The target is a DUF6894 domain-containing protein from the Rhizobium/Agrobacterium group, or possibly one domain of it: MAIYFFHLRDGETFEEDTVGVELEDVDSARTEAIVAAREMLAEQITLGAPIGNPIFEVCEGDHVVIFKLVFRDILHS

The starting binder was this 114-residue nanobody: QVQLVESGGGLVQAEGSLRLSCLVSGDVPSLGYMGWYRQAPGKQREFVARISGDGSTLYADSVRGRFTISKDNSKKTLYLQMGSLQPEDTAVYYCRLGIAGRYWGQGTQVTVSS

Backbone model:
């Protein structure tokens, strides 16, 4: 169990995740990032809003990024 | 332990106004990505509005121009000012905290009578 932070970067815009989510392991964090990204993309598409080029920068505990998830890559899966 | 509590719902006549509040408690240094959703009886939950940490907003087309989302970091509170309410706005309104979306409130009922 660890706390994972899902920071969102979109060009110059950076949205810090100050709360985090307690998850079992890094595989669980990757699954969560995919689910959250799909939800956000679906909302943007439904509303006709710009998608941009958002990326999750996922950290465990501290400031070190353990993996990144590119939202647009989810559209090809 | 993060908790979200909505308030400000109730019964209101059409064309009326309400202001919803969502108080965030627990270990939350600052409010970030937050939003409002609603669920009418027999329907799926739908997006209403969201606000990012930098203050940028997004509204569903059905509420644009009538609803205003805002937040007060010092009070750890998210707001939804609802104006020109119509019967189709009747729903349970939920607030949400987080980009990876884990924290939901219990909801507050809004009922608009004609």
């Amino acid at each position: 169990m660890a706390i994972y932070f899902f920071h969102l970067r979109d060009g110059e815009t950076f949205e810090e995740d100050t709360v985090g989510v307690e998850l079992e392991d890094v595989d669980s964090a990757r699954t969560e990032a995919i689910v959250a990204a799909r939800e956000m993309l679906a909302e943007q598409i439904t509303l006709g809003a710009p998608i941009g080029n958002p990326i999750f920068e996922v950290c465990e505990g501290d400031h070190v990024v353990i993996f990144k998830l590119v939202f647009r890559d989810i559209l090809h899966s | 332990q993060v908790q979200l509590v909505e308030s400000g719902g109730g019964l209101v006549q059409a064309e009326g106004s309400l202001r919803l509040s969502c108080l965030v408690s627990g270990d939350v240094p600052s409010l970030g990505y937050m939003g409002w959703y609603r669920q009418a009886p027999g329907k799926q939950r739908e997006f209403v509005a969201r606000i990012s940490g930098d203050g940028s907003t997004l509204y569903a087309d059905s509420v644009r121009g009538r609803f205003t989302i805002s937040k007060d970091n010092s009070k750890k509170t998210l707001y939804l000012q609802m104006g020109s309410l119509q019967p189709e706005d009747t729903a349970v309104y939920y607030c949400r905290l987080g980009i990876a979306g884990r924290y939901w409130g219990q909801g507050t009922q809004v009922t608009v009578s004609s």

The site was an acidic surface with hydrophobic patches. A stretch of strand and loop from Glu15 to Glu22 presented Asp17, Thr18, Val19 and Val21, while other strand positions contributed Phe6, Leu8 and Phe56. The helical part of the target offered Glu32, Glu39 and Glu43 alongside Met40, Gln44 and Leu47. The nanobody's CDR1 lay against the strand and loop, its framework residues Tyr37 and Phe47 met the helical part, and CDR2 and CDR3 reached both.

Mutations always refer to the binder, and numbering runs sequentially along each chain, with no antibody scheme applied. Every structure here, and every gain, loss or tie, was computed rather than measured.

## Variant 1: position 33

The CDR1 mutation p.Tyr33Arg scored above the starting design. Tyrosine had rested against target Glu15 and Met40, with a backbone hydrogen bond to Glu15. Arginine stayed against Glu15 and formed a salt bridge with it, and this charge pairing plausibly outweighed the lost contacts. Elsewhere, binder Ile99 traded target Leu8 for Asp17, and binder Pro29 left target Thr18. Arg33 was carried forward.

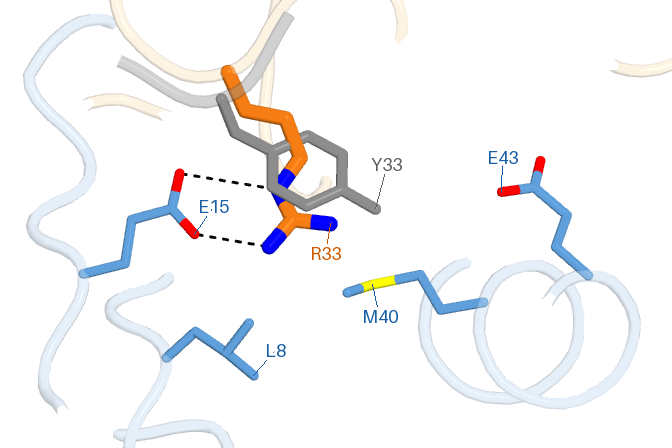
The p.Tyr33Arg mutation with target Leu8, Glu15, Met40 and Glu43, showing the old side chain in gray, the new one in orange and the target residues in blue. These views use one predicted model apiece and draw its polar contacts as dashes; the text counts only contacts that most of the models share.

## Variant 2: position 102

With p.Arg102Lys in CDR3, the design scored about level with the best design so far. Arginine had formed salt bridges with target Glu32 and Glu39, whereas lysine only grazed those residues and Val35. The bridges apparently added little, as is often true of ion pairs that compete with water. The mutation was not kept.

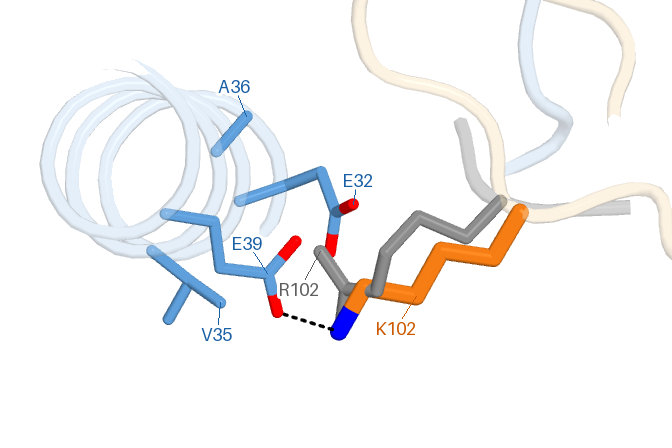
The p.Arg102Lys mutation beside target Glu32, Val35, Ala36 and Glu39.

## Variant 3: positions 30 and 102

The pair p.Ser30Asn/p.Arg102Lys also scored on a par with the best design so far, which stayed unchanged. Asn30 in CDR1 preserved serine's backbone hydrogen bond to target Thr18, a type of bond that need not depend on the side chain. This time Lys102 reached target Glu32 but had no bridge to Glu39, and binder Phe47 settled against target Glu43.

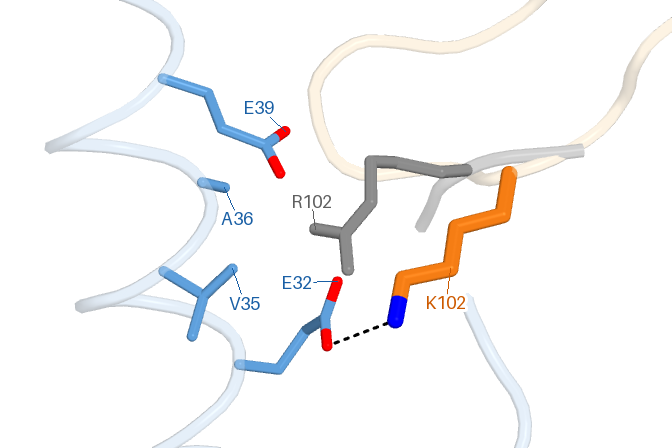
The p.Arg102Lys half of the pair, with target Glu32, Val35, Ala36 and Glu39.

## Variant 4: positions 59 and 103

Combining p.Tyr59Phe/p.Tyr103Pro gave a variant that scored below the best design so far. Position 59 in CDR2 hardly met target Leu47 with either ring. Tyr103 in CDR3, however, had lain on target Val19 and hydrogen-bonded to the backbone of Gly20, and proline made no lasting contact. Binder Arg33 and Ile99 also lost packing around target Glu15, although Val2, Pro29 and Phe47 of the binder gained contacts. The proline seemed the likelier cause, but it was not tested alone.

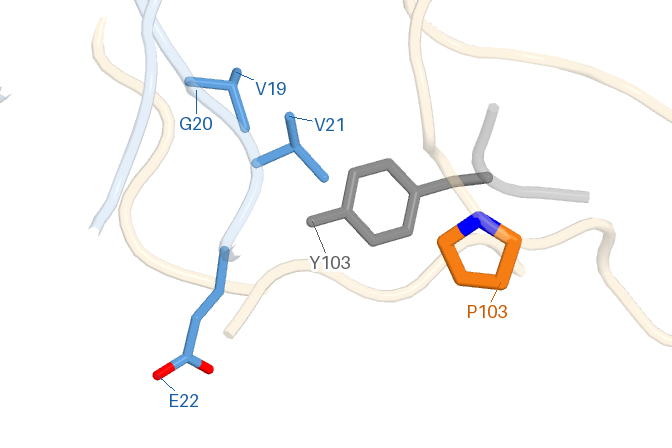
The p.Tyr103Pro mutation against target Val19, Gly20, Val21 and Glu22.

## Variant 5: position 33

On its own, p.Arg33Asn scored below the best design so far. Asparagine offered target Glu15 a backbone hydrogen bond in place of arginine's salt bridge and packing, and binder Ile99 slipped from target Asp17 back to Leu8. Polarity alone seemed a poor substitute for a long, positively charged side chain.

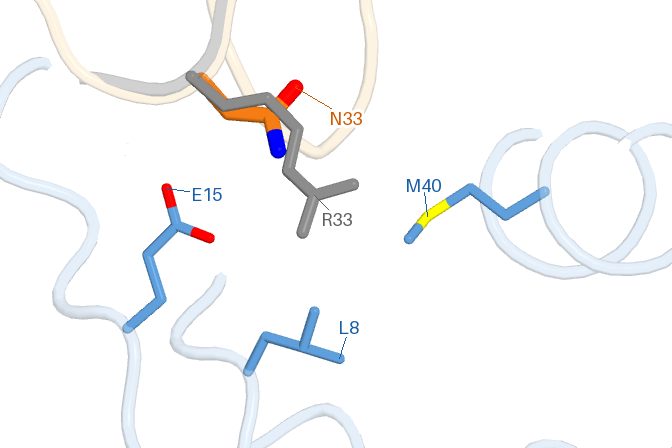
The p.Arg33Asn mutation near target Leu8, Glu15 and Met40.

## Variant 6: positions 50 and 103

The best design so far also scored above p.Arg50Tyr/p.Tyr103Ser. Tyr50 in CDR2 retained arginine's hydrogen bond to target Gln44, though binder Tyr37 no longer leaned on target Glu43. The small Ser103 gave up both the packing on target Val19 and the bond to the Gly20 backbone. Either mutation could have contributed, with the more obvious loss at position 103.

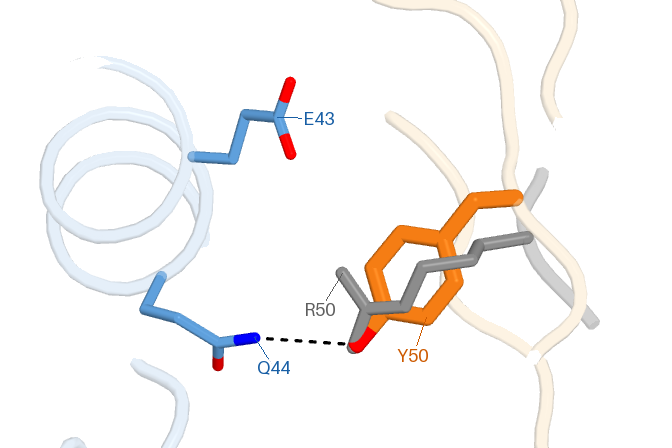
The p.Arg50Tyr mutation with target Glu43 and Gln44.

## Variant 7: position 97

In CDR3, p.Leu97Met scored about the same as the best design so far. Both side chains sat against target Val19, suggesting that this hydrophobic contact tolerated a change of shape at similar size. Leucine stayed.

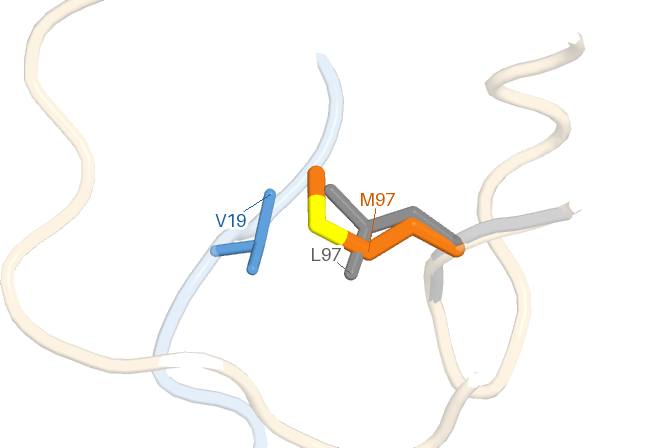
The p.Leu97Met mutation next to target Val19.

## Variant 8: positions 33 and 52

The double mutation p.Arg33Ser/p.Ser52Val scored below the best design so far. Like asparagine before it, Ser33 made only a backbone hydrogen bond to target Glu15, while position 52 in CDR2 merely brushed that glutamate before and after. New packing of binder Ile99 on target Leu8 and binder Arg102 on target Val21 did not compensate. The result fitted a preference for the Arg33 salt bridge, though a cost from valine could not be excluded.

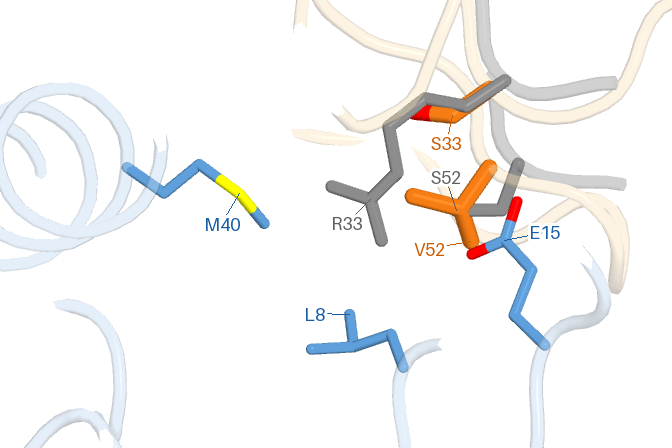
The p.Arg33Ser/p.Ser52Val mutations with target Leu8, Glu15 and Met40.

## Variant 9: positions 30 and 58

Next came p.Ser30Lys/p.Leu58Thr, which scored above the best design so far. Lys30 kept the backbone hydrogen bond to target Thr18 and added packing against it. In CDR2, the shorter Thr58 largely withdrew from target Leu47, while binder Phe47 gained contact with target Glu43. Lysine's reach, and its positive charge near an acidic loop, offered a reasonable explanation, but the two effects were not separated. Both mutations joined Arg33.

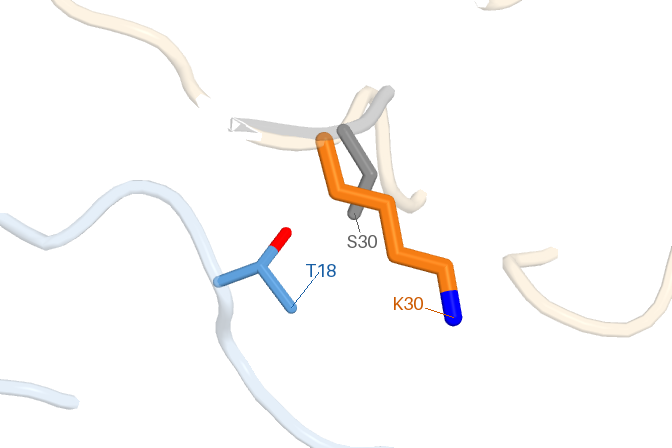
The p.Ser30Lys mutation beside target Thr18.

## Variant 10: positions 50 and 103

Against this updated design, p.Arg50Ile/p.Tyr103Phe scored below. Arg50 had been making a salt bridge to target Glu43 and a hydrogen bond to Gln44, neither of which isoleucine could supply. Phe103 still covered target Val19 but, lacking the hydroxyl, lost the bond to the Gly20 backbone. Binder Arg96 gained a bridge to target Glu39, while binder Ile99 and Arg102 lost packing on the helical part. Both mutations removed polar contacts, so either might have been responsible.

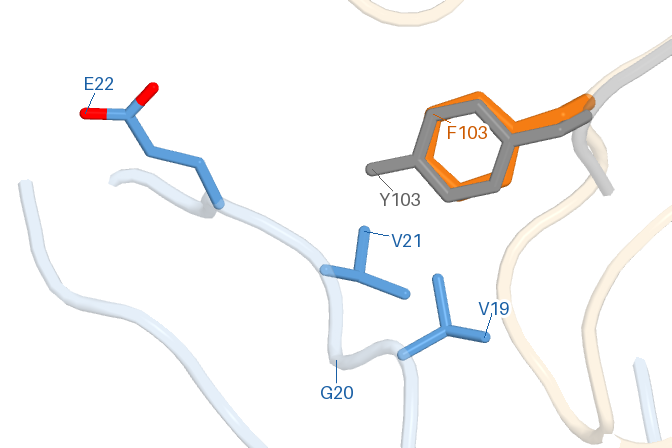
The p.Tyr103Phe mutation with target Val19, Gly20, Val21 and Glu22.

## Variant 11: positions 31 and 53

The variant p.Leu31His/p.Gly53Arg scored far below the best design so far. Position 31 in CDR1 remained at the fringe of target Thr18, and Arg53 in CDR2 kept glycine's backbone hydrogen bond to target Glu15 while adding packing on Thr18. These contacts did not explain so large a drop. One untested possibility was that Leu31 supported the shape of CDR1.

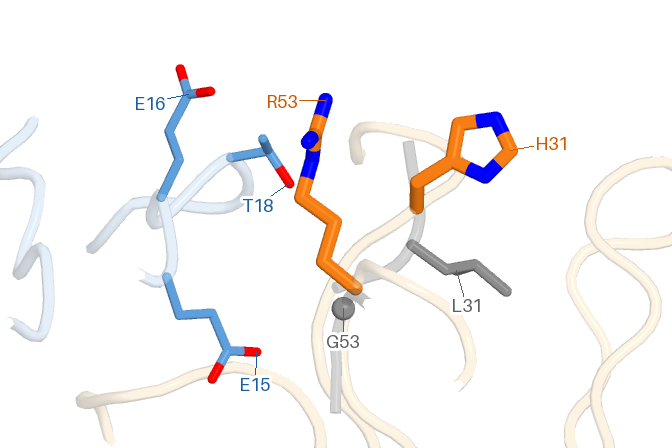
The p.Leu31His/p.Gly53Arg mutations near target Glu15, Glu16 and Thr18.

## Variant 12: positions 53 and 102

With p.Gly53Leu/p.Arg102Gln, the nanobody scored above the best design so far. Leu53 retained the backbone hydrogen bond to target Glu15 and lay across Glu15, Glu16 and Thr18, whose carbon atoms offer a packing surface despite their polar groups. Gln102 gave up arginine's salt bridge to target Glu39, instead hydrogen-bonding to Asp17 and resting on Val21.

The surroundings adjusted too. Binder Gly32 gained a backbone hydrogen bond to target Thr18, binder Arg96 paired with target Glu39, and binder Tyr103 extended onto target Val21, while binder Ile99 left target Met40 and Phe56. A closer fit along the strand and loop probably explained the gain, though neither mutation could be credited alone. Both were carried forward.

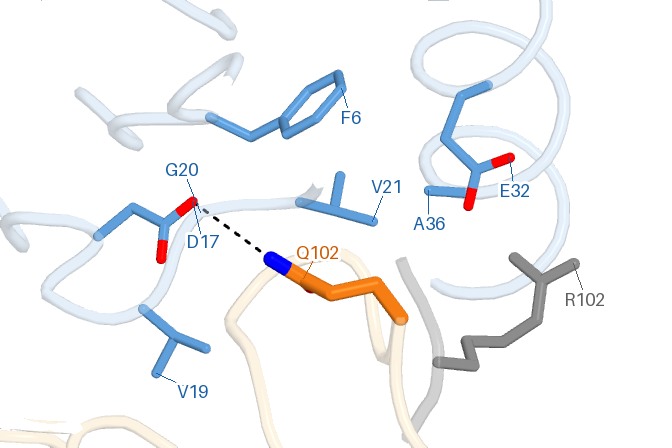
The p.Arg102Gln mutation among target Phe6, Asp17, Val19, Gly20, Val21, Glu32 and Ala36.

## Variant 13: positions 28 and 103

Two isoleucines, p.Val28Ile/p.Tyr103Ile, scored below the best design so far. Position 28 in CDR1 only exchanged a glancing contact with target Val19 for one with Thr18. Ile103 held on to target Val19 but lost Val21 and the bond to the Gly20 backbone, suggesting that a branched hydrophobic side chain did just part of tyrosine's job.

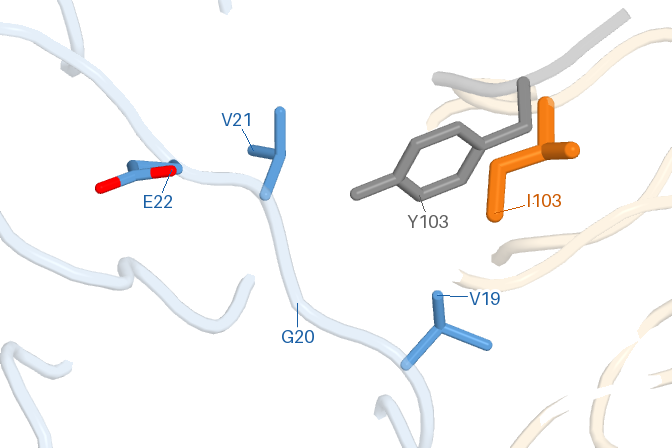
The p.Tyr103Ile half of the pair, with target Val19, Gly20, Val21 and Glu22.

## Variant 14: positions 50 and 52

The CDR2 pair p.Arg50Leu/p.Ser52Asp scored far below the best design so far. Leu50 found no stable partner where arginine had engaged target Glu43 and Gln44, and Asp52 put a negative charge close to target Glu15, which serine had only skimmed. Binder Gly32 also lost its bond to target Thr18, and binder Arg33 and Phe47 lost packing on target Glu15 and Glu43, respectively. Removing a positive charge while adding a negative one probably suited this acidic surface badly.

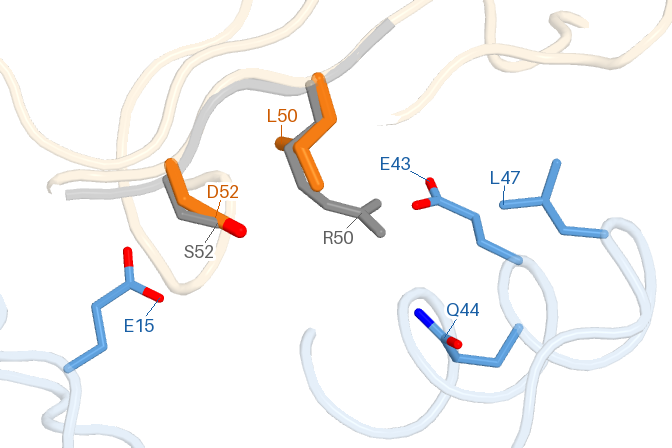
The p.Arg50Leu/p.Ser52Asp mutations with target Glu15, Glu43, Gln44 and Leu47.

## Variant 15: positions 30 and 97

The combination p.Lys30Tyr/p.Leu97Ser likewise scored far below the best design so far. Lys30 had held target Thr18 and Leu97 had covered target Val19, but the variant could not be placed reliably on the target, so its new contacts were unknown. Serine may have removed hydrophobic support that methionine had preserved, or tyrosine may have fitted poorly beside the loop.

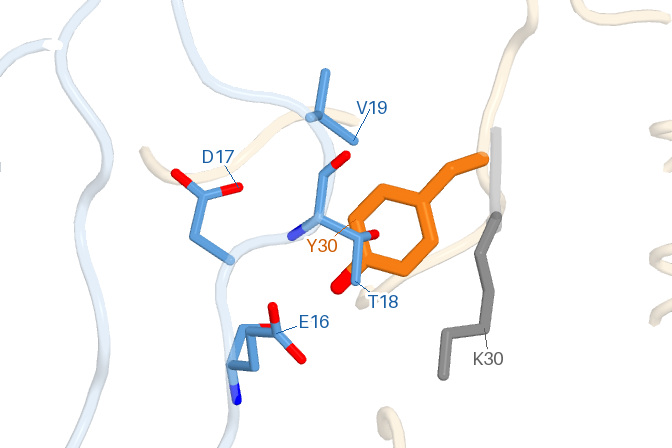
The p.Lys30Tyr mutation, with the variant laid onto the earlier design's pose, beside target Glu16, Asp17, Thr18 and Val19.

## Variant 16: position 103

Tested alone, p.Tyr103Ile scored below the best design so far. Isoleucine scarcely reached target Val19 and lost tyrosine's contacts with Gly20 and Val21, and the neighbouring binder Gln102 lost its hydrogen bond to target Asp17. This replacement was therefore enough to cause a drop without any change at position 28.

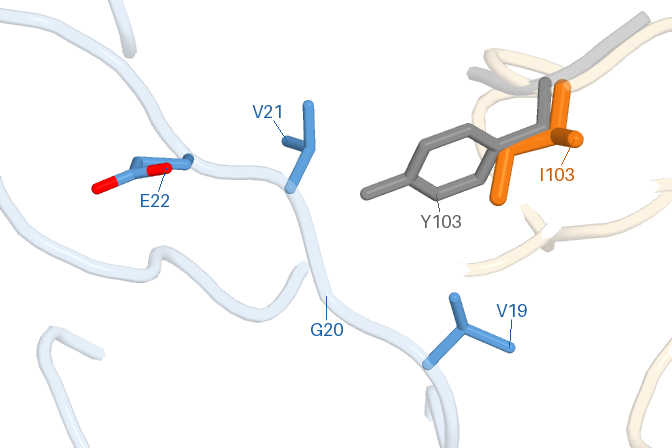
The single p.Tyr103Ile mutation with target Val19, Gly20, Val21 and Glu22.

## Variant 17: position 101

The CDR3 mutation p.Gly101Arg scored below the best design so far. Neither residue made a persistent contact with the target, yet binder Gln102 lost its bond to target Asp17 and binder Tyr103 came off target Val21. Binder Ile99 regained target Phe56. Glycine may have allowed a backbone conformation that positioned its neighbours, while the added charge found no partner.

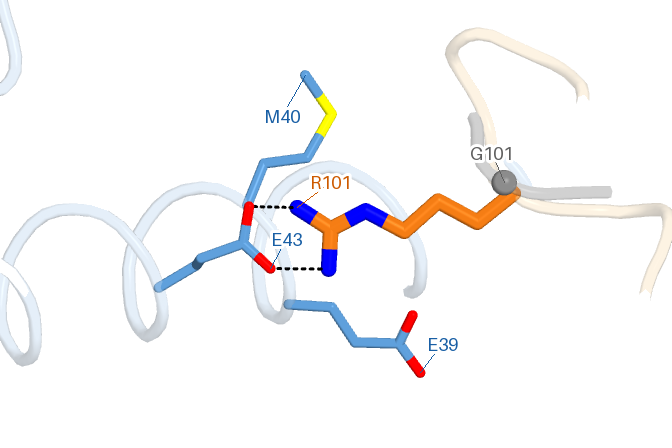
The p.Gly101Arg mutation with target Glu39, Met40 and Glu43.

## The resulting design

The overall best was variant 12, carrying p.Ser30Lys/p.Tyr33Arg/p.Gly53Leu/p.Leu58Thr/p.Arg102Gln. It scored far above the starting design, and its interface was predicted with confidence.

Its sequence was: QVQLVESGGGLVQAEGSLRLSCLVSGDVPKLGRMGWYRQAPGKQREFVARISLDGSTTYADSVRGRFTISKDNSKKTLYLQMGSLQPEDTAVYYCRLGIAGQYWGQGTQVTVSS

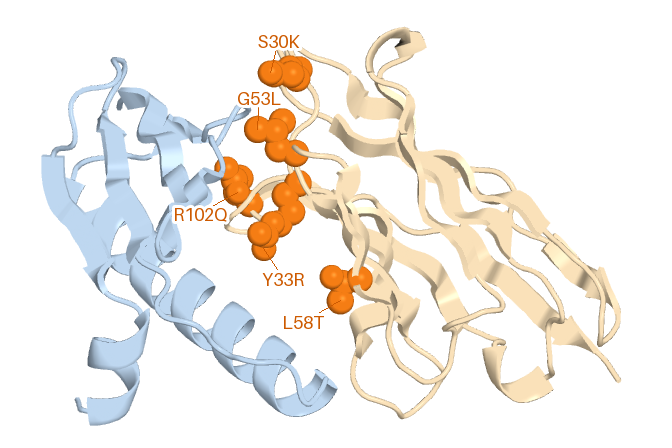
The whole final complex, with the target in pale blue, the binder in pale orange and the side chains that differ from the start as orange spheres.

The predictions favored positive charges with specific partners. Binder Arg33 against target Glu15 had the clearest support, outscoring both tyrosine and asparagine in single mutations. Binder Arg50 engaged target Glu43 and Gln44, and every variant replacing it fell, although each carried a second mutation. The binder's Tyr37, Phe47 and Arg96 completed the modelled contact with the helical part but were never varied.

Along the target's strand and loop, the predictions favored tyrosine at binder position 103, with its ring on target Val19 and Val21 and its hydrogen bond to the Gly20 backbone. Binder position 97 accepted either leucine or methionine, and the untested Ile99 and Ala100 supplied further hydrophobic contact. The binder's Lys30 and Leu53 added packing around target Thr18, and a neutral Gln102 reached target Asp17, though all three arrived in paired mutations.

The changes to avoid, on these predictions, were a short neutral residue at binder position 33, loss of Tyr103, and arginine in place of Gly101. The steepest falls came from pairs: an acid at 52 with loss of Arg50, serine at 97 with tyrosine at 30, and histidine at 31 with arginine at 53. Acidic as this target is, added positive charge was not favored everywhere, and the best-scoring binder combined well-placed salt bridges with close packing and backbone hydrogen bonds along target Glu15 to Val21.